# An antibody Fv against a Nonomuraea DUF2795 domain

The binder covers a mostly helical surface of the DUF2795 domain-containing protein from Nonomuraea, where a hydrophobic patch lies beside a run of acidic residues. Structures and outcomes here all come from computation, and none has been measured in an experiment.

Target sequence: MTTIPNAIDLLKNLSSVDFPANKQELIRAARERKASKDIIKALETLPDHEMFDDASDVTEALTTRR

Starting design: VH: QVQLVQSGAEVKKPGSSVKVSCKASGGTLLYLQISWVRQAPGQGLEYLGYIYPIIDIARYNQKFKGRVTITADKSTSTAYMELSSLRSEDTAVYYCARRPVFSAVSTLGGYWGQGTMVTVSS VL: DVVMTQSPLSLPVTLGQPASISCRSSQSLLYSGSRNSVYWFQQRPGQSPRRLIYKTSNLSSGVPDRFSGSGSGTDFTLKISRVEAEDVGVYYCMQSFGGKYTFGQGTKLEIK

The predicted pose of the binder on its target:
Amino acid sequence: MTTIPNAIDLLKNLSSVDFPANKQELIRAARERKASKDIIKALETLPDHEMFDDASDVTEALTTRR
Amino acid sequence: QVQLVQSGAEVKKPGSSVKVSCKASGGTLLYLQISWVRQAPGQGLEYLGYIYPIIDIARYNQKFKGRVTITADKSTSTAYMELSSLRSEDTAVYYCARRPVFSAVSTLGGYWGQGTMVTVSS
Amino acid sequence: DVVMTQSPLSLPVTLGQPASISCRSSQSLLYSGSRNSVYWFQQRPGQSPRRLIYKTSNLSSGVPDRFSGSGSGTDFTLKISRVEAEDVGVYYCMQSFGGKYTFGQGTKLEIK
């Protein structure tokens, strides 16, 4: 089970994204906001060919990989 | 699990406002996305917007052009949807619906509140 | 805005037979070579809606596997392989392109 110790920060970073967005767009946006390495690493685990419609889609995908 | 209990039916005049509440029972709003959807009598579903209560960020369907305000009070575990400048076309059942932000598990039933009938009549 | 058009609007089906519901978007839901999400909801008589399918083809938890979703671009389909009595209700597709969620007009499934 993944622990999400930065849940609020992760959600804040995702809430500023112009959705829909793919993995690469999410990572770019997070880097531009200077998100922590832990957030970037989490985003890198996302499936490459999926389009996300909002922050909940992203966080669901992060937990579903379990 | 978390149940969504909405406020009671309302009858409103054109031009007024309505504020519908959606209380999380048996849990907290902390890690939920709360969406608002309405259904006019005999019609389909129409999306209004959502909120992430833990960070107090809401997004809206632009069709309503600022007539909708979605808020949440974490201390009472209650989300609110306010619709202003009411018209007869706003007569509908208003639903709140929840989605866990950090869970992949989707449960059948209990995703949506029971609905709140709002009638706009002269 | 993207308009979602469902067909048929009324679908009488014999118990145990398959059912198919189409949803067409007014513009392609592909984004940067990735598939945009289409969702399917079921509203049983007298109940609140529930999500059946997310992201075009994924079953929500607890949804029977006789339900399936497919499609790409502008054309999306919900299928029920063998209709059961509890499947009576109205089915809605929804798209979420650009965070602007729009529903189809609904398809009423009835047992004949």

Binder residues are marked VH or VL, and unmarked residues belong to the target. Numbering is sequential along each chain and follows no antibody scheme. Each round is built on and compared with the baseline, the best design up to that point.

## CDR-H3 and CDR-H2 against the helices

Round 1 makes the change VH V101I in CDR-H3. The valine rests against L11 and T59, and its backbone hydrogen-bonds to T59. Predicted binding is essentially unchanged, so the valine stays. Isoleucine keeps the same contacts, while VL K55 loses its salt bridge to D57. The site seems to have room for an extra carbon without rewarding it.

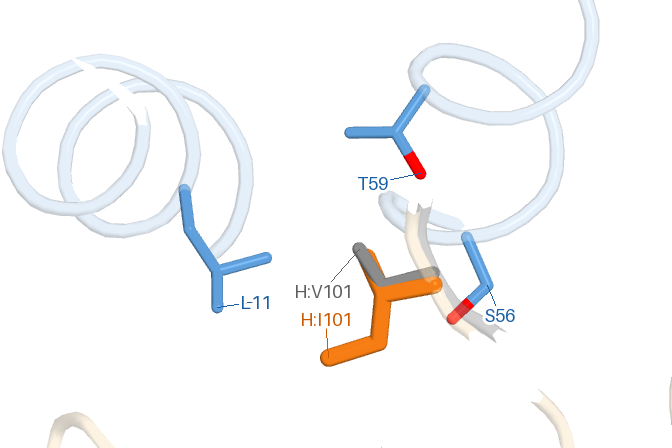
VH V101I is shown with target L11, S56 and T59, with the old side chain in gray, the new one in orange and target residues in blue. The close-ups each come from a single predicted structure, whose polar contacts are dashed; the text follows the consensus of the predictions, so the two can differ.

Round 2 tries VH I54F in CDR-H2, where the isoleucine lies against I8. The variant underperforms badly in silico and is dropped. No reliable complex is predicted, so its contacts cannot be read. A rigid ring may fit less easily beside I8 than an aliphatic side chain does.

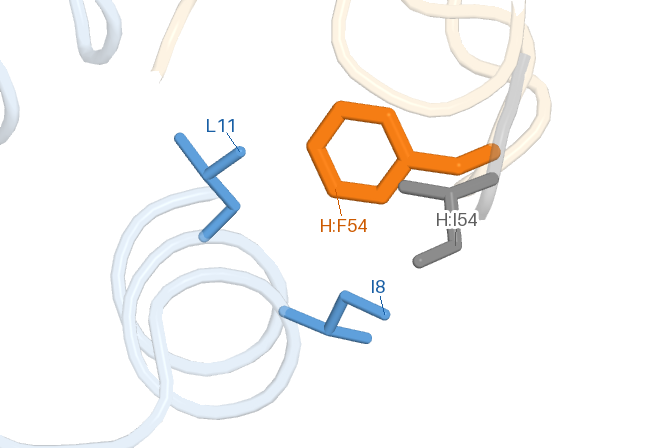
VH I54F is shown with target I8 and L11.

In round 3, VH F102S replaces a CDR-H3 phenylalanine that covers I4, A7 and T59. Predicted binding is sharply reduced, and the baseline stands. The variant cannot be placed on the target with confidence. Serine is small and polar, and probably leaves bare the hydrophobic surface that the ring buries.

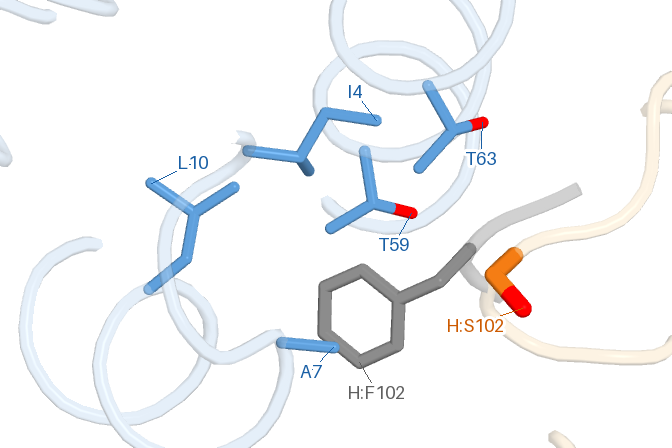
VH F102S is shown among target I4, A7, L10, T59 and T63.

Round 4 pairs VH I54F with VL S37Y. The isoleucine contacts I8, and the CDR-L1 serine hydrogen-bonds to D53. Together they are predicted to be harmful, and neither is kept. VH F54 still meets I8, but VL Y37 loses the hydrogen bond and only grazes E50, M51 and D53. Elsewhere, VH Y52 leaves A55, while VH F102 and VH S103 pick up T63. The phenylalanine can therefore be accommodated in this setting, perhaps at the price of a shifted fit. The contacts do not explain why the pair suffers less than VH I54F alone.

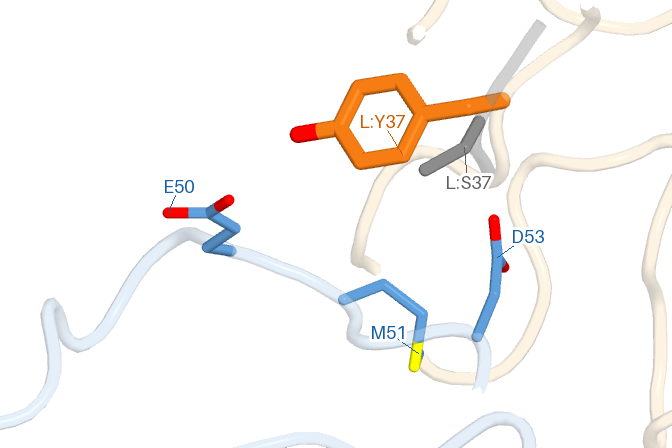
VL S37Y is shown with target E50, M51 and D53.

Round 5 shortens the isoleucine that touches I8, with VH I54V. The change is predicted to be harmless but brings no clear gain, and it is not adopted. Valine still reaches I8, and VL Y31 loses its contact with P20. A smaller aliphatic side chain appears to be enough to maintain the fit.

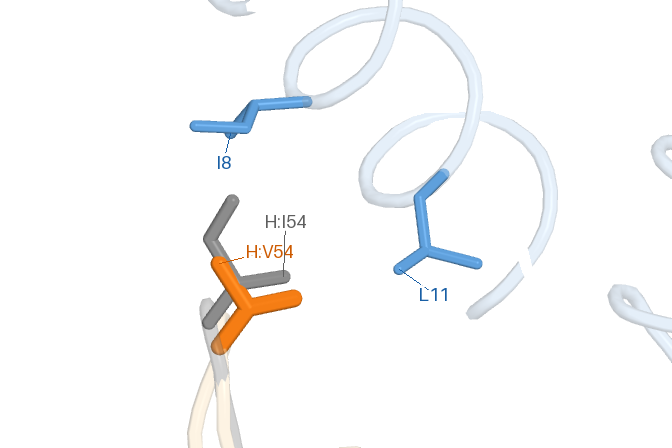
VH I54V is shown beside target I8 and L11.

Round 6 tries VH I54L, which moves the branch point of that same side chain next to I8. Predicted binding is improved, and the variant becomes the baseline. Leucine contacts L11 as well as I8. Since leucine and isoleucine are the same size, the gain probably comes from shape: branching farther from the backbone may suit this helix, without the bulk of phenylalanine.

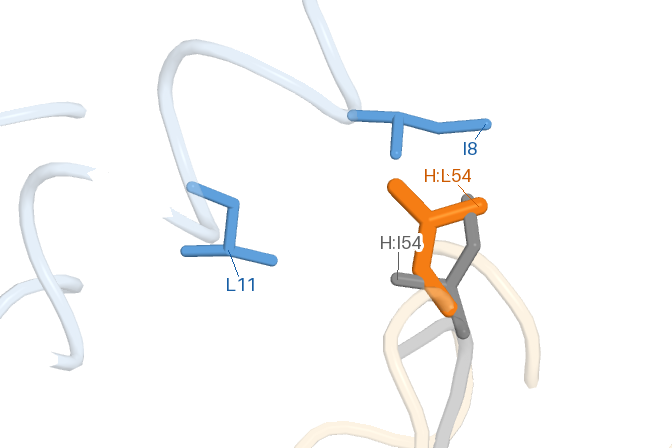
VH I54L is shown beside target I8 and L11.

Round 7 moves one position along to VH I55Y. In the baseline, this isoleucine nestles among I8, L11 and K12. The change is predicted to be very harmful and is discarded. There is no trustworthy bound structure to inspect, but the space is plausibly too tight for an aromatic ring.

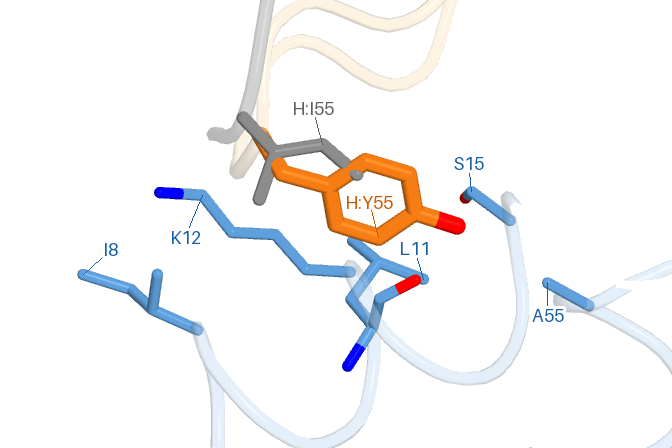
VH I55Y, with the variant laid onto the earlier design's pose, is shown with target I8, L11, K12, S15 and A55.

## The rim and the loops it borders

Round 8 makes the change VH L30S, at a CDR-H1 leucine with no lasting target contact. Predicted binding is about the same, and the leucine remains. Serine does not engage the target either, although VH Q33 gains a hydrogen bond to S56. The position probably tolerates the swap because it lies outside the contact surface.

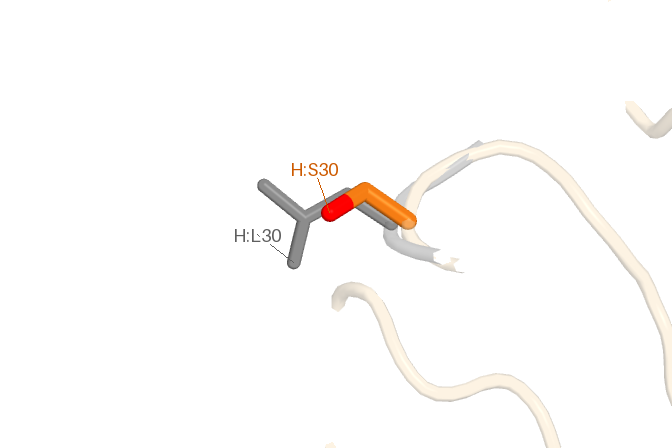
VH L30S is shown with no target residue close enough to draw.

In round 9, VH G109L adds a side chain to a CDR-H3 glycine that makes no consistent contact with the target. The variant outperforms the baseline in silico and replaces it. The leucine also stays clear of the target. Elsewhere, VH Q33 hydrogen-bonds to S56 and the backbone of VL G98 to D53, while VH L54 loses L11. The benefit is presumably indirect, perhaps through a less flexible loop. The S56 bond is unlikely to be the whole explanation, since it also appears in round 8.

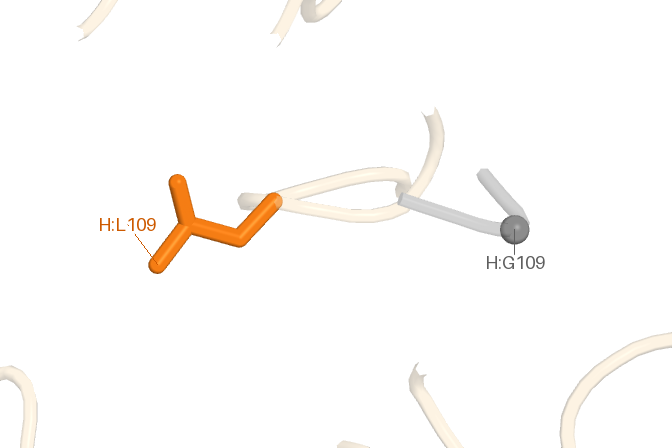
VH G109L is shown with the old binder laid onto the new pose and no target residue close enough to draw.

Round 10 introduces VH I55W at the CDR-H2 isoleucine that meets I8, L11 and K12. Predicted binding is greatly reduced, so the isoleucine stays. As with tyrosine, no dependable complex emerges. Both results suggest that large rings crowd the helix here, although smaller replacements are untested.

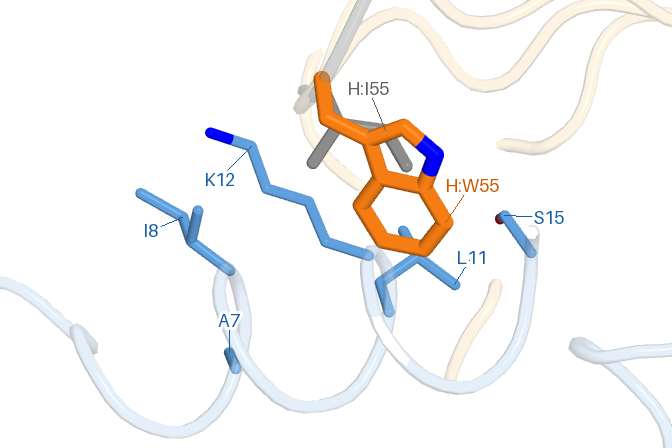
VH I55W, with the variant laid onto the earlier design's pose, is shown with target A7, I8, L11, K12 and S15.

Round 11 tries VL G99Y in CDR-L3, where the glycine's backbone hydrogen-bonds to the backbone of D53. This variant underperforms in silico and is set aside. Tyrosine loses that bond and merely brushes D53, and the bond from VH Q33 to S56 disappears too. Glycine probably allows a close approach or a backbone shape that tyrosine cannot match.

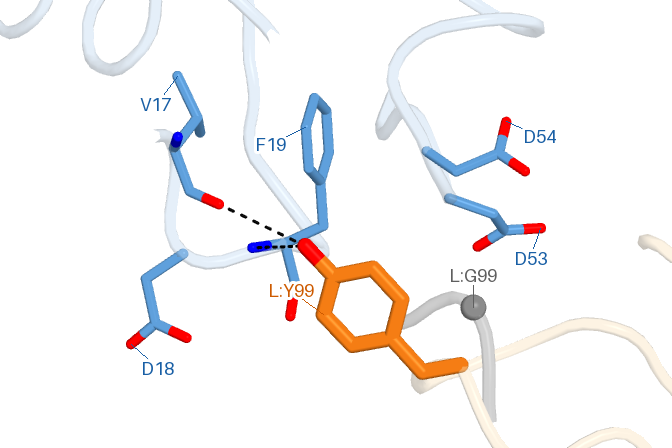
VL G99Y is shown with target V17, D18, F19, D53 and D54.

Round 12 combines VH P100E in CDR-H3 with VL K100N in CDR-L3. The proline only skims E60, and the lysine has no regular partner on the target. The pair is predicted to be helpful, and both changes enter the baseline. VH E100 is just as marginal against E60, and VL N100 makes no lasting contact, so the contacts do not explain the gain. Loop shape or charge balance may contribute, but neither change can be credited separately.

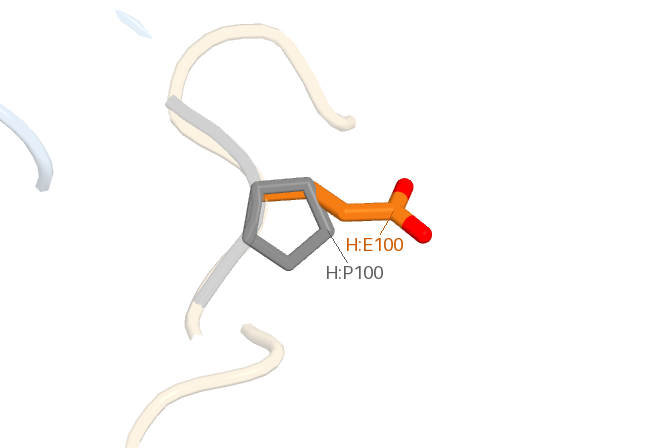
VH P100E is shown with no target residue near enough to draw.

## Aromatic contacts and the acidic patch

Round 13 makes the changes VH Y52K and VL S34T. The CDR-H2 tyrosine lies against L11, A55 and S56, and hydrogen-bonds to both the side chain and the backbone of S56. The CDR-L1 serine lightly touches H49. Predicted binding is strongly reduced, and the baseline holds. VH K52 retains only a hydrogen bond to S56, and VL T34 has no stable contact.

The rest of the interface shifts as well: VH L54 loses A7, VH I57 loses S15 and VH V101 loses its packing against T59. New contacts from VH S103 to T63, VL Y31 to P20 and VL R35 to E50 do not compensate. Loss of the ring is the likelier cause, though the round does not isolate it.

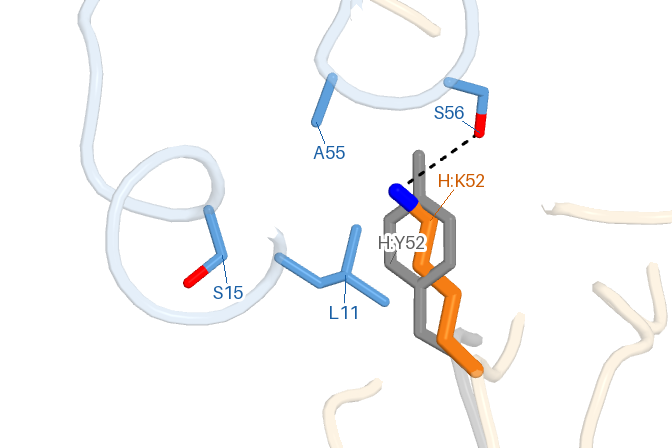
VH Y52K is shown with target L11, S15, A55 and S56.

Round 14 joins VH F102L with VL S37R. The phenylalanine now covers M1, A7 and T59, and the serine hydrogen-bonds to D53. The combination underperforms in silico and is not carried forward. VH L102 makes only glancing contact with A7, T59 and T63. VL R37 trades the D53 bond for salt bridges to E50 and D57, and VL K55 gains one to E60. The added charge pairing apparently does not make up for the lost packing and hydrogen bond.

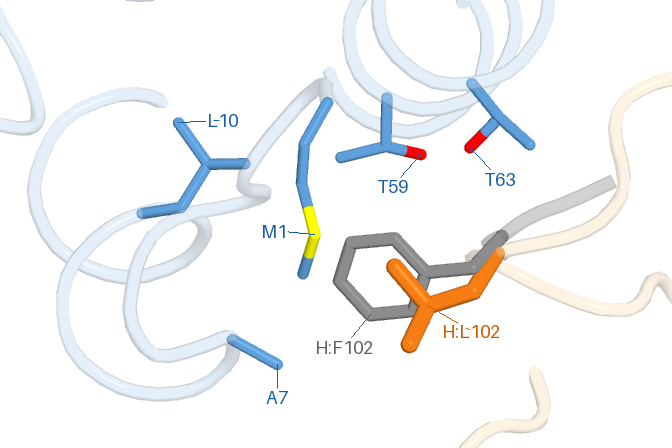
VH F102L is shown with target M1, A7, L10, T59 and T63.

Round 15 applies VH F102L alone, again replacing the ring that lies over M1, A7 and T59. Predicted binding is reduced, and phenylalanine is retained. Leucine holds on to A7 only. This change is thus costly by itself, though less so than serine in round 3. Hydrophobic character seems to do part of the job, with the ring's breadth supplying the rest.

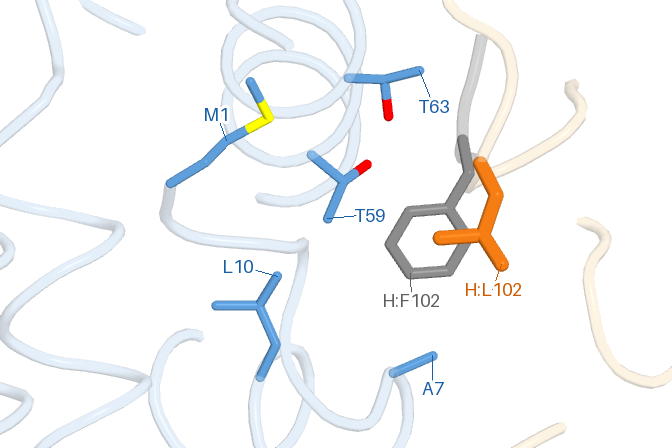
VH F102L is shown among target M1, A7, L10, T59 and T63.

Round 16 combines VH Y52V with VH R99N. The tyrosine contacts L11, A55 and S56 and hydrogen-bonds to S56. The CDR-H3 arginine leans on S56 and forms salt bridges with D54 and E60. The pair is predicted to be severely harmful and is rejected. No convincing bound arrangement is found. Shorter side chains probably sacrifice both packing and charge pairing, but their shares in the loss cannot be separated.

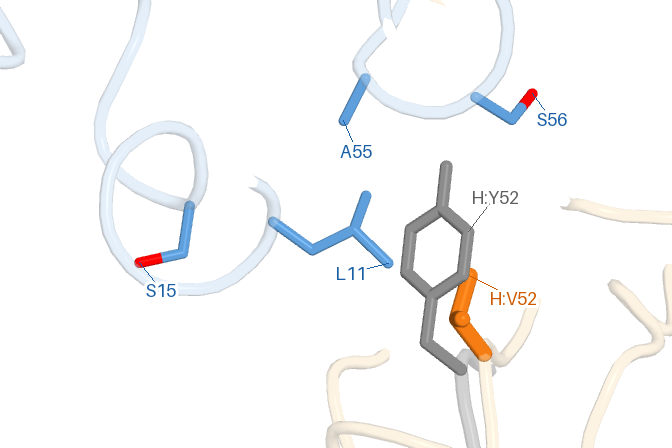
VH Y52V is shown with target L11, S15, A55 and S56.

## The whole interface

The best design is the baseline from round 12, carrying VH I54L, VH P100E, VH G109L and VL K100N. It far outperforms the starting design in silico, and its interface is predicted with confidence.

Final design: VH: QVQLVQSGAEVKKPGSSVKVSCKASGGTLLYLQISWVRQAPGQGLEYLGYIYPLIDIARYNQKFKGRVTITADKSTSTAYMELSSLRSEDTAVYYCARREVFSAVSTLLGYWGQGTMVTVSS VL: DVVMTQSPLSLPVTLGQPASISCRSSQSLLYSGSRNSVYWFQQRPGQSPRRLIYKTSNLSSGVPDRFSGSGSGTDFTLKISRVEAEDVGVYYCMQSFGGNYTFGQGTKLEIK

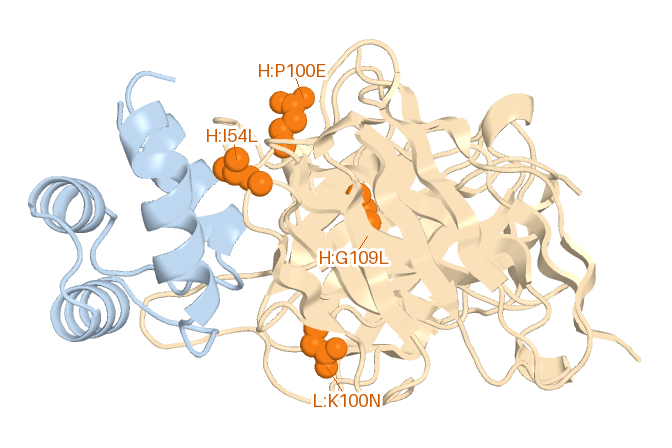
The final complex is shown with the target in pale blue, the binder in pale orange and the side chains that differ from the start as orange spheres.

On the hydrophobic patch, the predictions favor closely fitted aliphatic side chains: VH L54 against A7 and I8, VH I55 among I8, L11 and K12, and valine or isoleucine at VH 101. They favor rings at VH F102, which spans M1, A7 and T59, and probably at VH Y52, which combines packing with hydrogen bonds to S56 but is only ever changed as part of a pair.

On the acidic patch, the favored design sets VH R99 against D54 and E60, VL K55 against D57 and VL Y101 against D54. Small residues surround D53, with hydrogen bonds from VL S37, VL S96 and the backbones of VL G98 and VL G99. Of these, only VL G99 is tested alone. CDR-H3 and CDR-L3 positions with little direct contact also deserve attention, since changes there can improve predicted binding.

The predictions argue against aromatic bulk at VH 54, VH 55 and VL 99, against smaller side chains at VH 102, and against counting on new salt bridges to replace lost packing.